Substitutions in a minibinder against CGI121

The target is the EKC/KEOPS complex subunit CGI121 from Pocilloporidae.

Target sequence: MAEEFIVQYSVQSNPSYTTNMALFTDVTNSSELRQLIIQGKIEAALLNASMIIDPFHVAIAGHKALQLFQQGKMKTKTLHSEIVFNLSPSTNINESFKKFGILDSTTSVLVVIVTQENANKKISEISKFINGEQVSITALSTISDQEKIKKIYGISDEELQCSSLQDGVITRVATKDAA

Starting binder sequence: DRESKIAKAFELIAAFASRWPGFNLDSFSPSLRFRLRRLYPDMPEDEIDAYLAEFREAVRRERRAQ

Structure prediction before any mutation:
Amino acid sequence: MAEEFIVQYSVQSNPSYTTNMALFTDVTNSSELRQLIIQGKIEAALLNASMIIDPFHVAIAGHKALQLFQQGKMKTKTLHSEIVFNLSPSTNINESFKKFGILDSTTSVLVVIVTQENANKKISEISKFINGEQVSITALSTISDQEKIKKIYGISDEELQCSSLQDGVITRVATKDAA
Amino acid sequence: DRESKIAKAFELIAAFASRWPGFNLDSFSPSLRFRLRRLYPDMPEDEIDAYLAEFREAVRRERRAQ
């Protein structure tokens, strides 16, 4: 079931927390999912998968969100909304959700949970709300919109001649607060 | 301050570099150089070189700790 495709990373700042990801395609009810998030009925980050270069992109943002949560320095109200904000190069919270969170029309959804609890159970419960198909995380490479990612993060062709898009994205997520 | 913010970013990347199978220090360092130039256009190249040396050492420390 859902747990067969869950990708998990340890969060360095507190090893009892894990960052957990599950990918869904052919999603038809993103507008309903957005309302459930607003109502507090889904405790997860639901990301526009086309904006995610790979799982490590999210793992870095999750780790950063957990550090800020534990320090009382988050810019947003929840750990999961902080992940969405940390992914974005923008300091505007609403713009960050528009670019990296799901929209009504989103059909490829990456579910992200940072938790101390059983992530498999939590993702299984969330998957019951999702009208779509859970797939392997390896499908992300065919879903990612690399040209849009490049544009949003402002990564030049000159840089890409000596580095990868992944490196450029990770660099920008990690150095956002240095701006 | 700037030095503190850069150091925190480097520690974040270094902590994950040891667990990231595709991480390549040689290809990642140019990305950091481009980023530092854009963030701090008045920073001289020898100062950028010093930050990149600090980053490389942080990655090596994390690898040794594993």
């Amino acid at each position: 079931m859902a747990e067969e495709f869950i990708v998990q990373y340890s969060v360095q700042s507190n090893p009892s927390y894990t960052t957990n990801m599950a990918l869904f395609t052919d999603v038809t009810n993103s507008s309903e999912l957005r309302q459930l998030i607003i109502q507090g009925k889904i405790e997860a980050a639901l990301l526009n998968a086309s904006m995610i270069i790979d799982p490590f992109h999210v793992a870095i943002a999750g780790h950063k969100a957990l550090q800020l949560f534990q320090q009382g320095k988050m810019k947003t109200k929840t750990l999961h909304s902080e992940i969405v904000f940390n992914l974005s190069p923008s300091t505007n919270i609403n713009e960050s959700f528009k670019k990296f969170g799901i929209l009504d029309s989103t059909t490829s959804v990456l579910v992200v949970i940072v938790t101390q609890e059983n992530a498999n159970k939590k993702i299984s419960e969330i998957s019951k709300f999702i009208n779509g198909e859970q797939v392997s995380i390896t499908a992300l490479s065919t879903i990612s919109d690399q040209e849009k990612i490049k544009k949003i993060y402002g990564i030049s062709d000159e840089e890409l001649q000596c580095s990868s898009l992944q490196d450029g994205v990770i660099t920008r997520v990690a150095t956002k607060d240095a701006a | 301050d700037r030095e503190s913010k850069i150091a925190k970013a480097f520690e974040l990347i270094a902590a994950f570099a040891s667990r990231w199978p595709g991480f390549n220090l040689d290809s990642f360092s140019p990305s950091l150089r481009f980023r530092l130039r854009r963030l701090y256009p008045d920073m001289p190249e020898d100062e950028i070189d010093a930050y990149l040396a600090e980053f490389r050492e942080a990655v090596r420390r994390e690898r040794r700790a594993q």

All structures and changes in binding described here are computed predictions, and none has been checked by measurement.

Round 1. Arg35Tyr alters a residue in the binder's second helix that lies against target Thr171, Arg172 and Thr175, hydrogen bonding to Thr175 while sitting close to the like charge of Arg172. Predicted affinity decreases sharply, and the starting design remains the reference. Tyrosine still meets both threonines but loses the hydrogen bond and the Arg172 contact. Removing the charge repulsion apparently cannot make up for losing arginine's long, flexible, polar side chain.

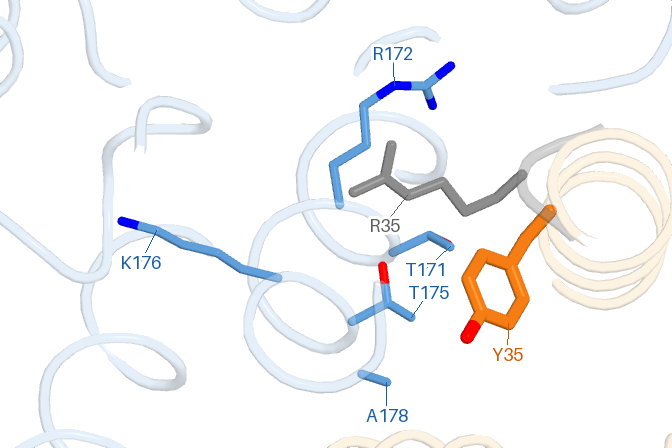
Arg35Tyr beside target Thr171, Arg172 and Thr175, with the old side chain in gray, the new one in orange and target residues in blue. Dashes in these pictures mark polar contacts in a single prediction; the text counts only contacts that most of the models share.

Round 2. Phe16Glu, in the binder's first helix, replaces a ring that rests on target Phe56, Ala59, Ile60 and His63. The substitution is computed to be favorable, and this design becomes the reference. Glutamate keeps all those contacts except Ala59 and hydrogen bonds to target His63 and the Gln12 backbone, polar partners that phenylalanine could not satisfy and the likely source of the gain. Binder Ile13, Arg19 and Trp20 also pick up contacts with target Ile170, Gln12 and Ala59, respectively.

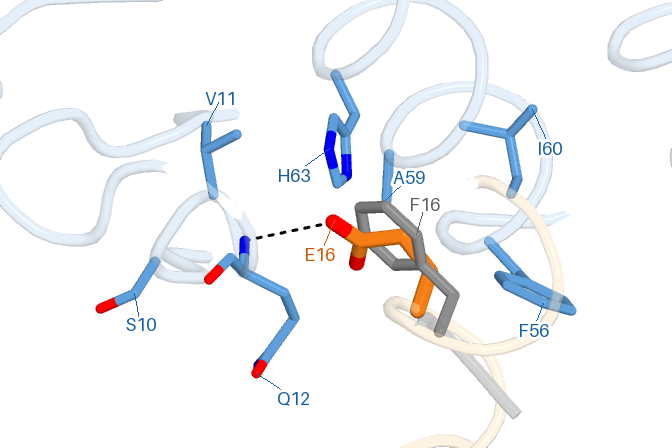
Phe16Glu among target Gln12, Phe56, Ala59, Ile60 and His63.

Round 3. Leu32Asp and Phe34His are made together in the second helix, where the leucine only grazes target Thr171 and the phenylalanine covers target Glu158, Glu159 and Cys162. The pair is far less likely to bind, by the model, and is discarded. No reliable bound arrangement emerges, so there are no new contacts to interpret. A charge in place of leucine might disturb the binder's own packing, but neither substitution can be singled out.

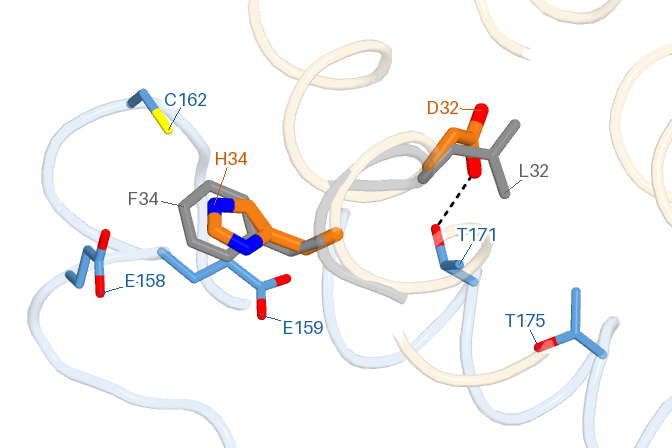
Leu32Asp and Phe34His near target Glu158, Glu159, Cys162 and Thr171.

Round 4. Phe34Val shrinks that same ring over target Glu158, Glu159 and Cys162. Predicted affinity is essentially unchanged, and the reference stays. Valine reaches only Glu159, which suggests that the ring's wider coverage of this acidic patch adds little.

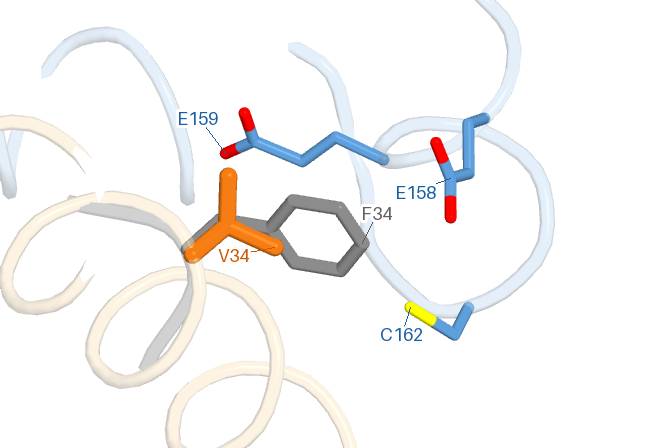
Phe34Val opposite target Glu158, Glu159 and Cys162.

Round 5. Ser31Glu changes a second-helix serine that hydrogen bonds to target Glu159 and Thr171 and to the backbone of Asp167 and Gly168. The variant ties with the reference in silico and is not adopted. Glutamate forms a salt bridge with target Arg172 and a hydrogen bond to Ser163, but gives up the serine's bonds and approaches the negative Glu159. Binder Ser27 loses its bond to target Asp167, and binder Pro30 and Phe34 leave target Cys162. Gains and losses seem to cancel.

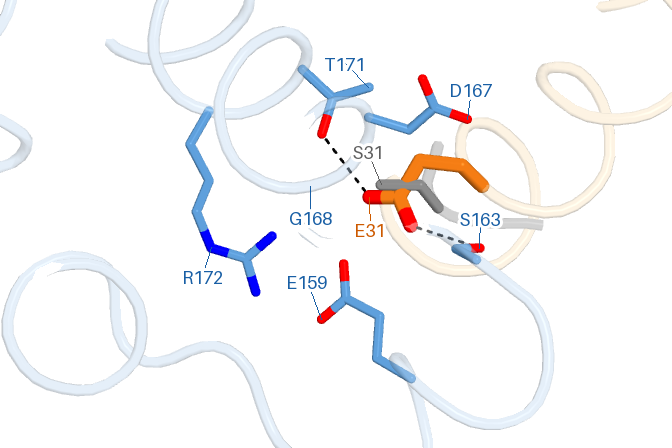
Ser31Glu with target Glu159, Ser163, Asp167, Gly168, Thr171 and Arg172.

Round 6. Arg19His affects a first-helix residue that touches target Gln12 and hydrogen bonds to the backbone of target Ser10. By the score it is neither superior nor inferior, so arginine stays. Histidine keeps the Gln12 contact and hydrogen bonds there instead, while binder Ile13 slips off target Ile170. One polar attachment to this stretch of the target appears to serve about as well as another.

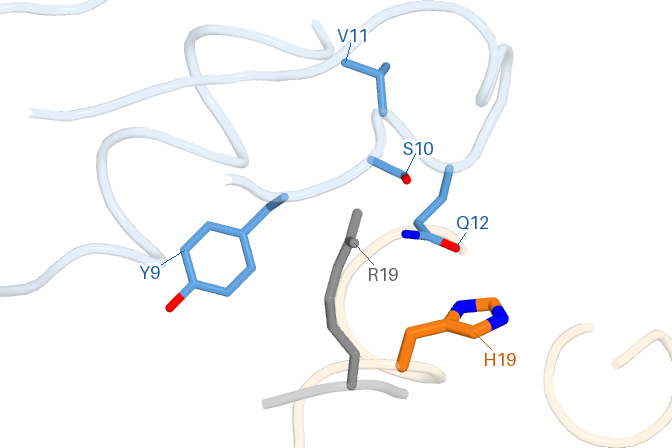
Arg19His next to target Ser10 and Gln12.

Round 7. Ala9Met is combined with Trp20Thr. The alanine, in the first helix, faces target Ala174 and Thr175, and the tryptophan, in the following loop, spreads across target Tyr9, Pro55, Phe56 and Ala59. The design underperforms badly in silico and is dropped. Methionine finds no additional partners, threonine retains only Phe56, and binder Glu16 and Tyr40 lose their bonds to the target backbone. Crowding at position 9, uncompensated loss of coverage at position 20, or both could be responsible.

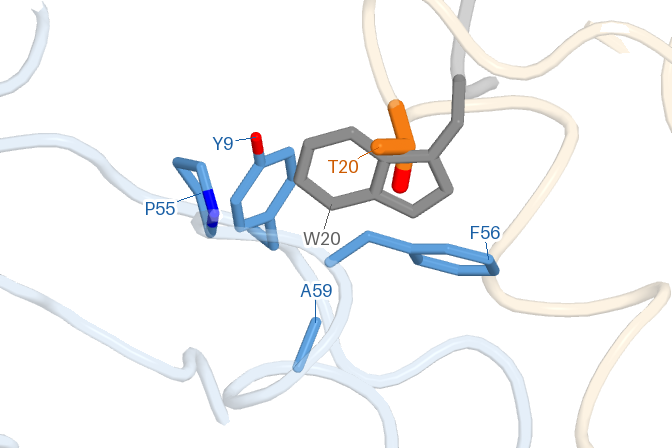
Trp20Thr facing target Tyr9, Pro55, Phe56 and Ala59.

Round 8. Leu12Ala accompanies Arg35Asn. The first-helix leucine nestles among target Ile60, His63, Lys64 and Ala174, while the arginine lies along target Thr171 and Arg172 and bonds to Thr175. Predicted affinity falls steeply, and the reference holds. Alanine reaches only His63, probably leaving a hydrophobic gap. Asparagine loses Arg172 but hydrogen bonds to Thr175 and the Thr171 backbone. Those bonds do not rescue the pair, although the cost cannot be divided between the substitutions.

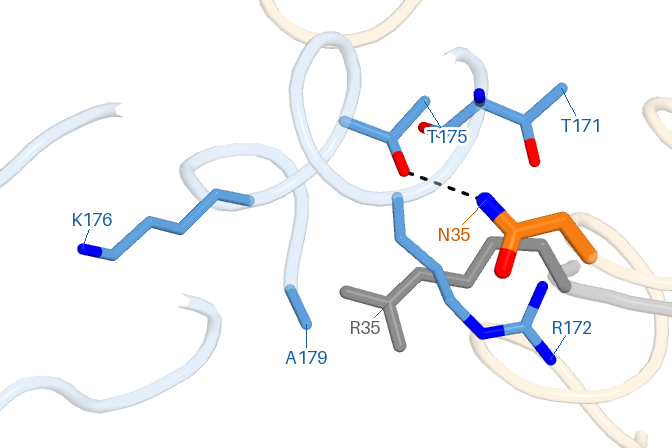
Arg35Asn near target Thr171, Arg172 and Thr175.

Round 9. Leu39Ala trims a residue at the end of the second helix that sits against the target's terminal Ala178 and Ala179. This is computed to be unfavorable, and leucine is retained. Alanine just brushes Ala179, and binder Arg35 shifts away from target Arg172 while gaining a bond to the Thr175 backbone. A methyl group is probably too short to cover the end of this target helix.

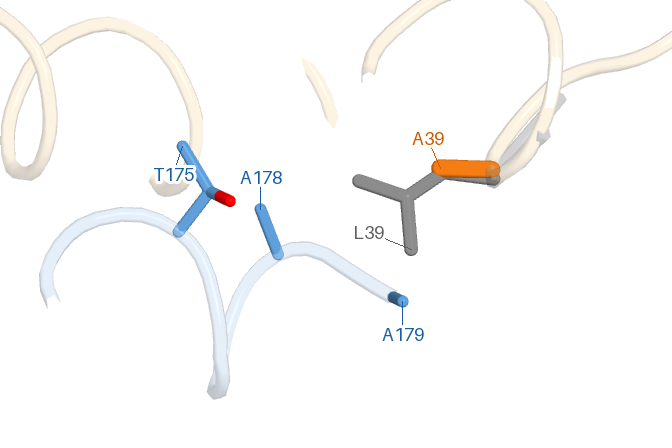
Leu39Ala beside target Thr175, Ala178 and Ala179.

Round 10. Glu16Gln and Leu39Met alter both binder helices. The glutamate bonds to target His63 and the Gln12 backbone and touches Phe56 and Ile60; the leucine covers target Ala178 and Ala179. The combination is inferior by the score and is set aside. Glutamine keeps the His63 bond but loses Gln12, and binder Arg19 releases the target Ser10 backbone. Methionine trades Ala178 for Thr175. A weakened polar network around position 16 is a plausible cause, but the methionine may contribute.

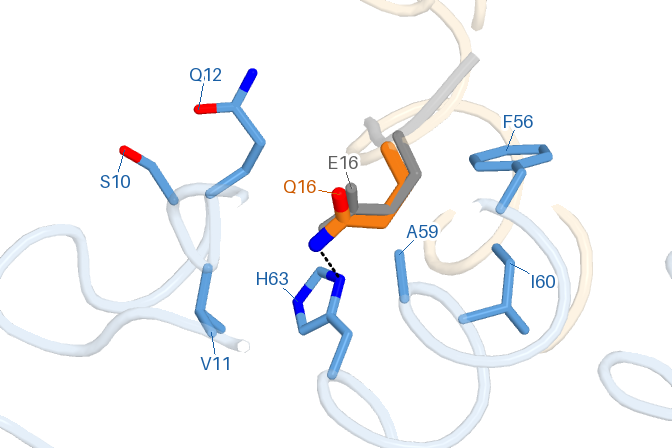
Glu16Gln with target Ser10, Gln12, Phe56, Ile60 and His63.

Round 11. Leu39Asp and Tyr40Asn replace the leucine on target Ala178 and Ala179 and the adjoining loop tyrosine, which hydrogen bonds to the Ala178 backbone. By the model, binding becomes much less likely, and neither substitution is kept. Aspartate hardly reaches Ala179, and asparagine makes no lasting contact. Together these short polar residues seem to give up the hold on the target's tail.

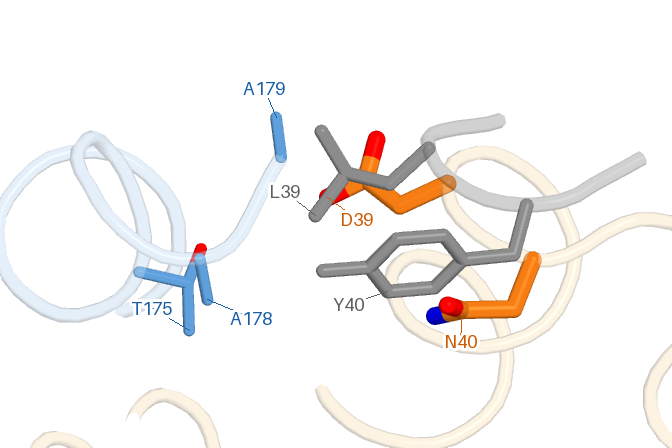
Leu39Asp and Tyr40Asn by target Thr175, Ala178 and Ala179.

Round 12. Lys5Ile changes a residue early in the first helix that leans on target Ala178. The computed effect is neutral, leaving the reference in place. Isoleucine keeps Ala178 and adds target Asp177. Neither the lysine's charge nor the extra contact appears to matter much at this edge of the interface.

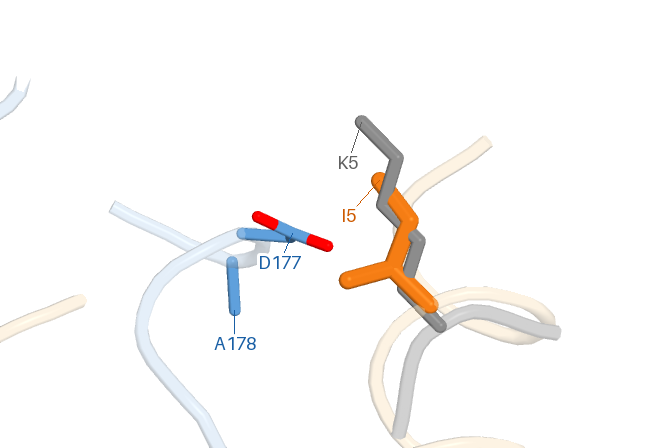
Lys5Ile alongside target Asp177 and Ala178.

Round 13. Leu39Tyr puts an aromatic ring where leucine meets target Ala178 and Ala179. It performs on a par with the reference in silico and is not carried forward. Tyrosine leaves Ala178 but touches Ala179 and Thr175, hydrogen bonding to the latter, while binder Ala9, Ile13 and Trp20 each shed a contact. Its size and new bond may offset these losses, as alanine could not in round 9.

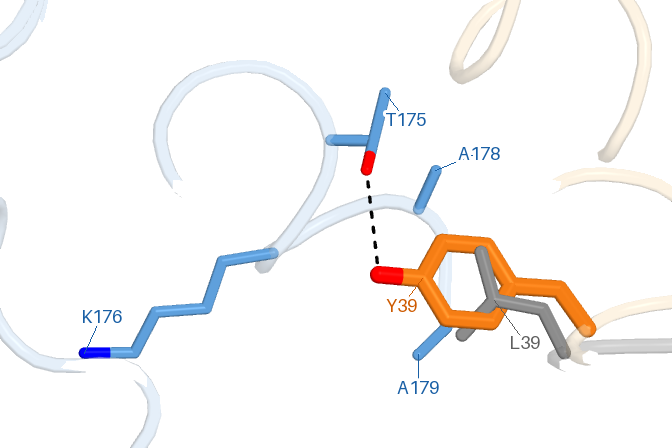
Leu39Tyr near target Thr175, Ala178 and Ala179.

Round 14. Ile13Val is paired with Arg35Leu. The first-helix isoleucine contacts target Ile170 and Ala174, and the arginine runs along target Thr171 and Arg172 to bond with Thr175. The result is computed to be strongly unfavorable, and the reference stands. Valine loses Ala174. Leucine touches all the arginine's partners but cannot form its hydrogen bond. The echo of round 1 points toward position 35, though a cost from valine cannot be excluded.

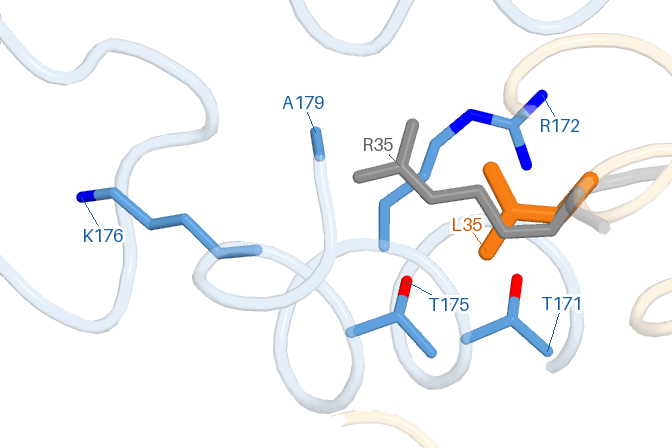
Arg35Leu against target Thr171, Arg172 and Thr175.

Round 15. Ser27Pro and Leu39Val change opposite ends of the second helix, where the serine hydrogen bonds to target Asp167 and the leucine rests on target Ala178 and Ala179. Predicted affinity decreases, so both are left behind. Proline makes no persistent contact, and valine keeps only Ala179. The shorter reach at position 39 recalls round 9, but the proline's effect is not separated from it.

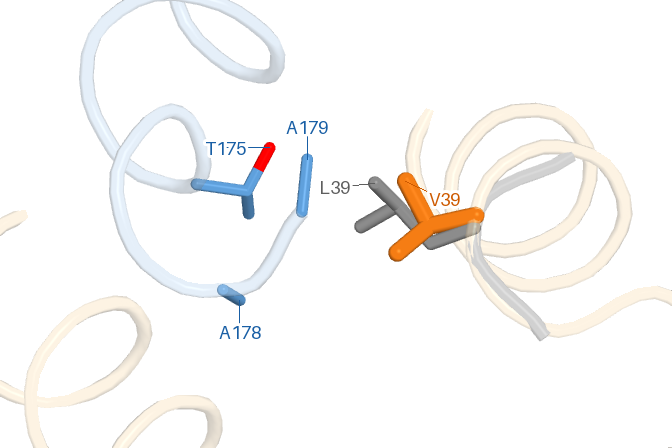
Leu39Val next to target Thr175, Ala178 and Ala179.

Round 16. Ser31His introduces a ring in place of the serine bonded to target Glu159, Thr171 and the Asp167 and Gly168 backbone. The variant underperforms in silico, and serine stays. Histidine bonds to target Glu159, Ser163 and the Ser164 backbone but loses the serine's other bonds, and binder Ser27 exchanges its bond to target Asp167 for a backbone bond with Ser163. The ring may force a poorer fit without the salt bridge that compensated glutamate in round 5, although the contacts alone do not settle this.

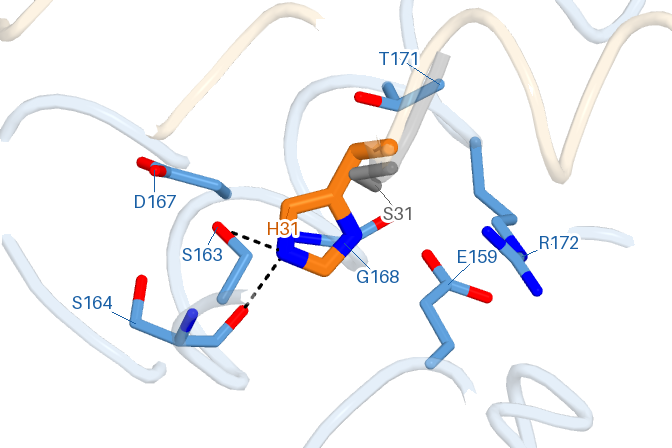
Ser31His among target Glu159, Ser163, Ser164, Asp167, Gly168 and Thr171.

Round 17. Ser27Glu replaces the binder serine that hydrogen bonds to target Asp167. The model finds it about as likely to bind as the reference, which is retained. Glutamate merely skims target Cys162, Ser163 and Asp167. The serine's bond therefore looks dispensable, and the new charge may stay far enough from Asp167 to cost little.

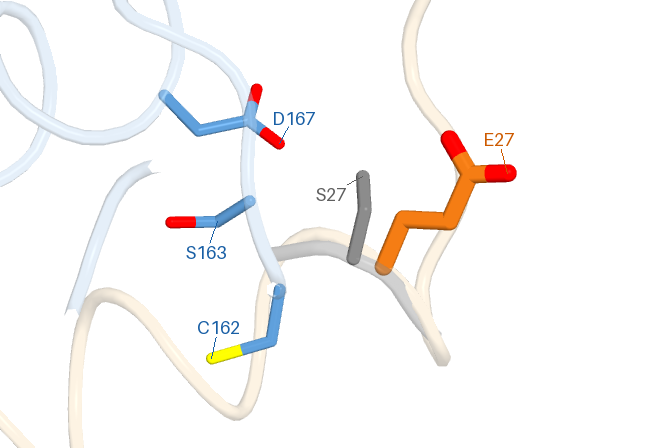
Ser27Glu near target Cys162, Ser163 and Asp167.

Round 18. Trp20Glu comes with Arg38Glu. The loop tryptophan covers target Tyr9, Pro55, Phe56 and Ala59, whereas the second-helix arginine has no stable target contact. Predicted affinity increases, and this design becomes the reference. Binder Glu20 stays against target Tyr9 and Phe56 and hydrogen bonds to Tyr9, which threonine did not do in round 7. Binder Glu38 forms a salt bridge with target Arg172, a like charge that Arg38 approached in several earlier variants. Binder Ser31 gains a bond to target Ser163 but loses those to Thr171 and the Asp167 backbone, and binder Ser27 also releases Asp167. Either glutamate, or both, may supply the gain.

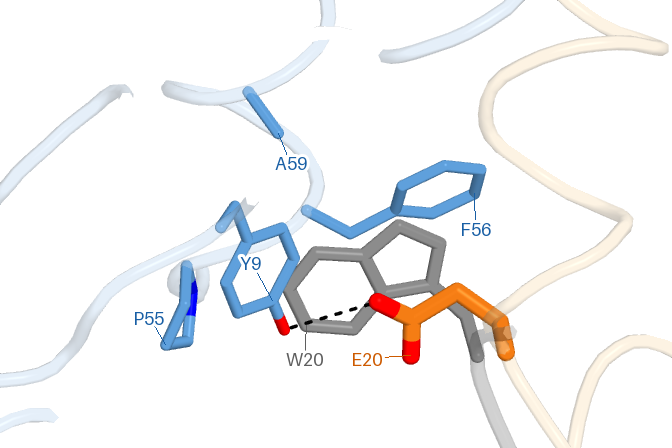
Trp20Glu facing target Tyr9, Pro55, Phe56 and Ala59.

The best design overall is that of round 18, which carries Phe16Glu, Trp20Glu and Arg38Glu. It is far superior to the starting design by the score, and its interface is modelled with confidence.

Final binder sequence: DRESKIAKAFELIAAEASREPGFNLDSFSPSLRFRLRELYPDMPEDEIDAYLAEFREAVRRERRAQ

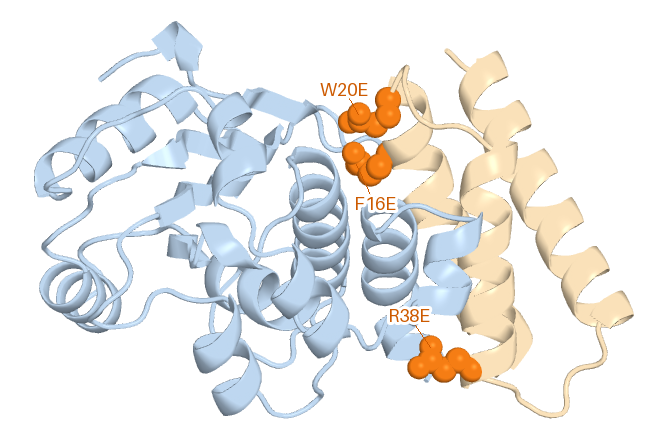
The whole final complex, with the target in pale blue, the binder in pale orange and the side chains that differ from the start as orange spheres.

Against this target, the predictions favor a nonpolar center bordered by well-placed polar groups. In the best design, binder Ala9, Leu12, Ile13 and Phe28 cover a surface that includes target Ile60, Ile170 and Ala174, though their individual contributions are untested. The clearest single gain is glutamate at binder position 16, bonding to target His63 and the Gln12 backbone. Glutamates at 20 and 38, reaching target Tyr9 and Arg172, are favored as a pair.

Along the second helix, the predictions favor keeping Arg35 against target Thr171 and Thr175 despite the neighboring positive charge, since every design that replaces it fares much worse. Position 39 does best with leucine or tyrosine over the target's tail, next to binder Tyr40 and its backbone hydrogen bond. Position 31 accepts serine or glutamate, and positions 5, 19, 27 and 34 each tolerate the one substitution tried there alone.

The single substitutions to avoid, by these predictions, are tyrosine at 35, alanine at 39 and histidine at 31. Paired substitutions add more tentative warnings against enlarging Ala9, shrinking Leu12, placing aspartate at 32, or putting short polar residues at 39 and 40.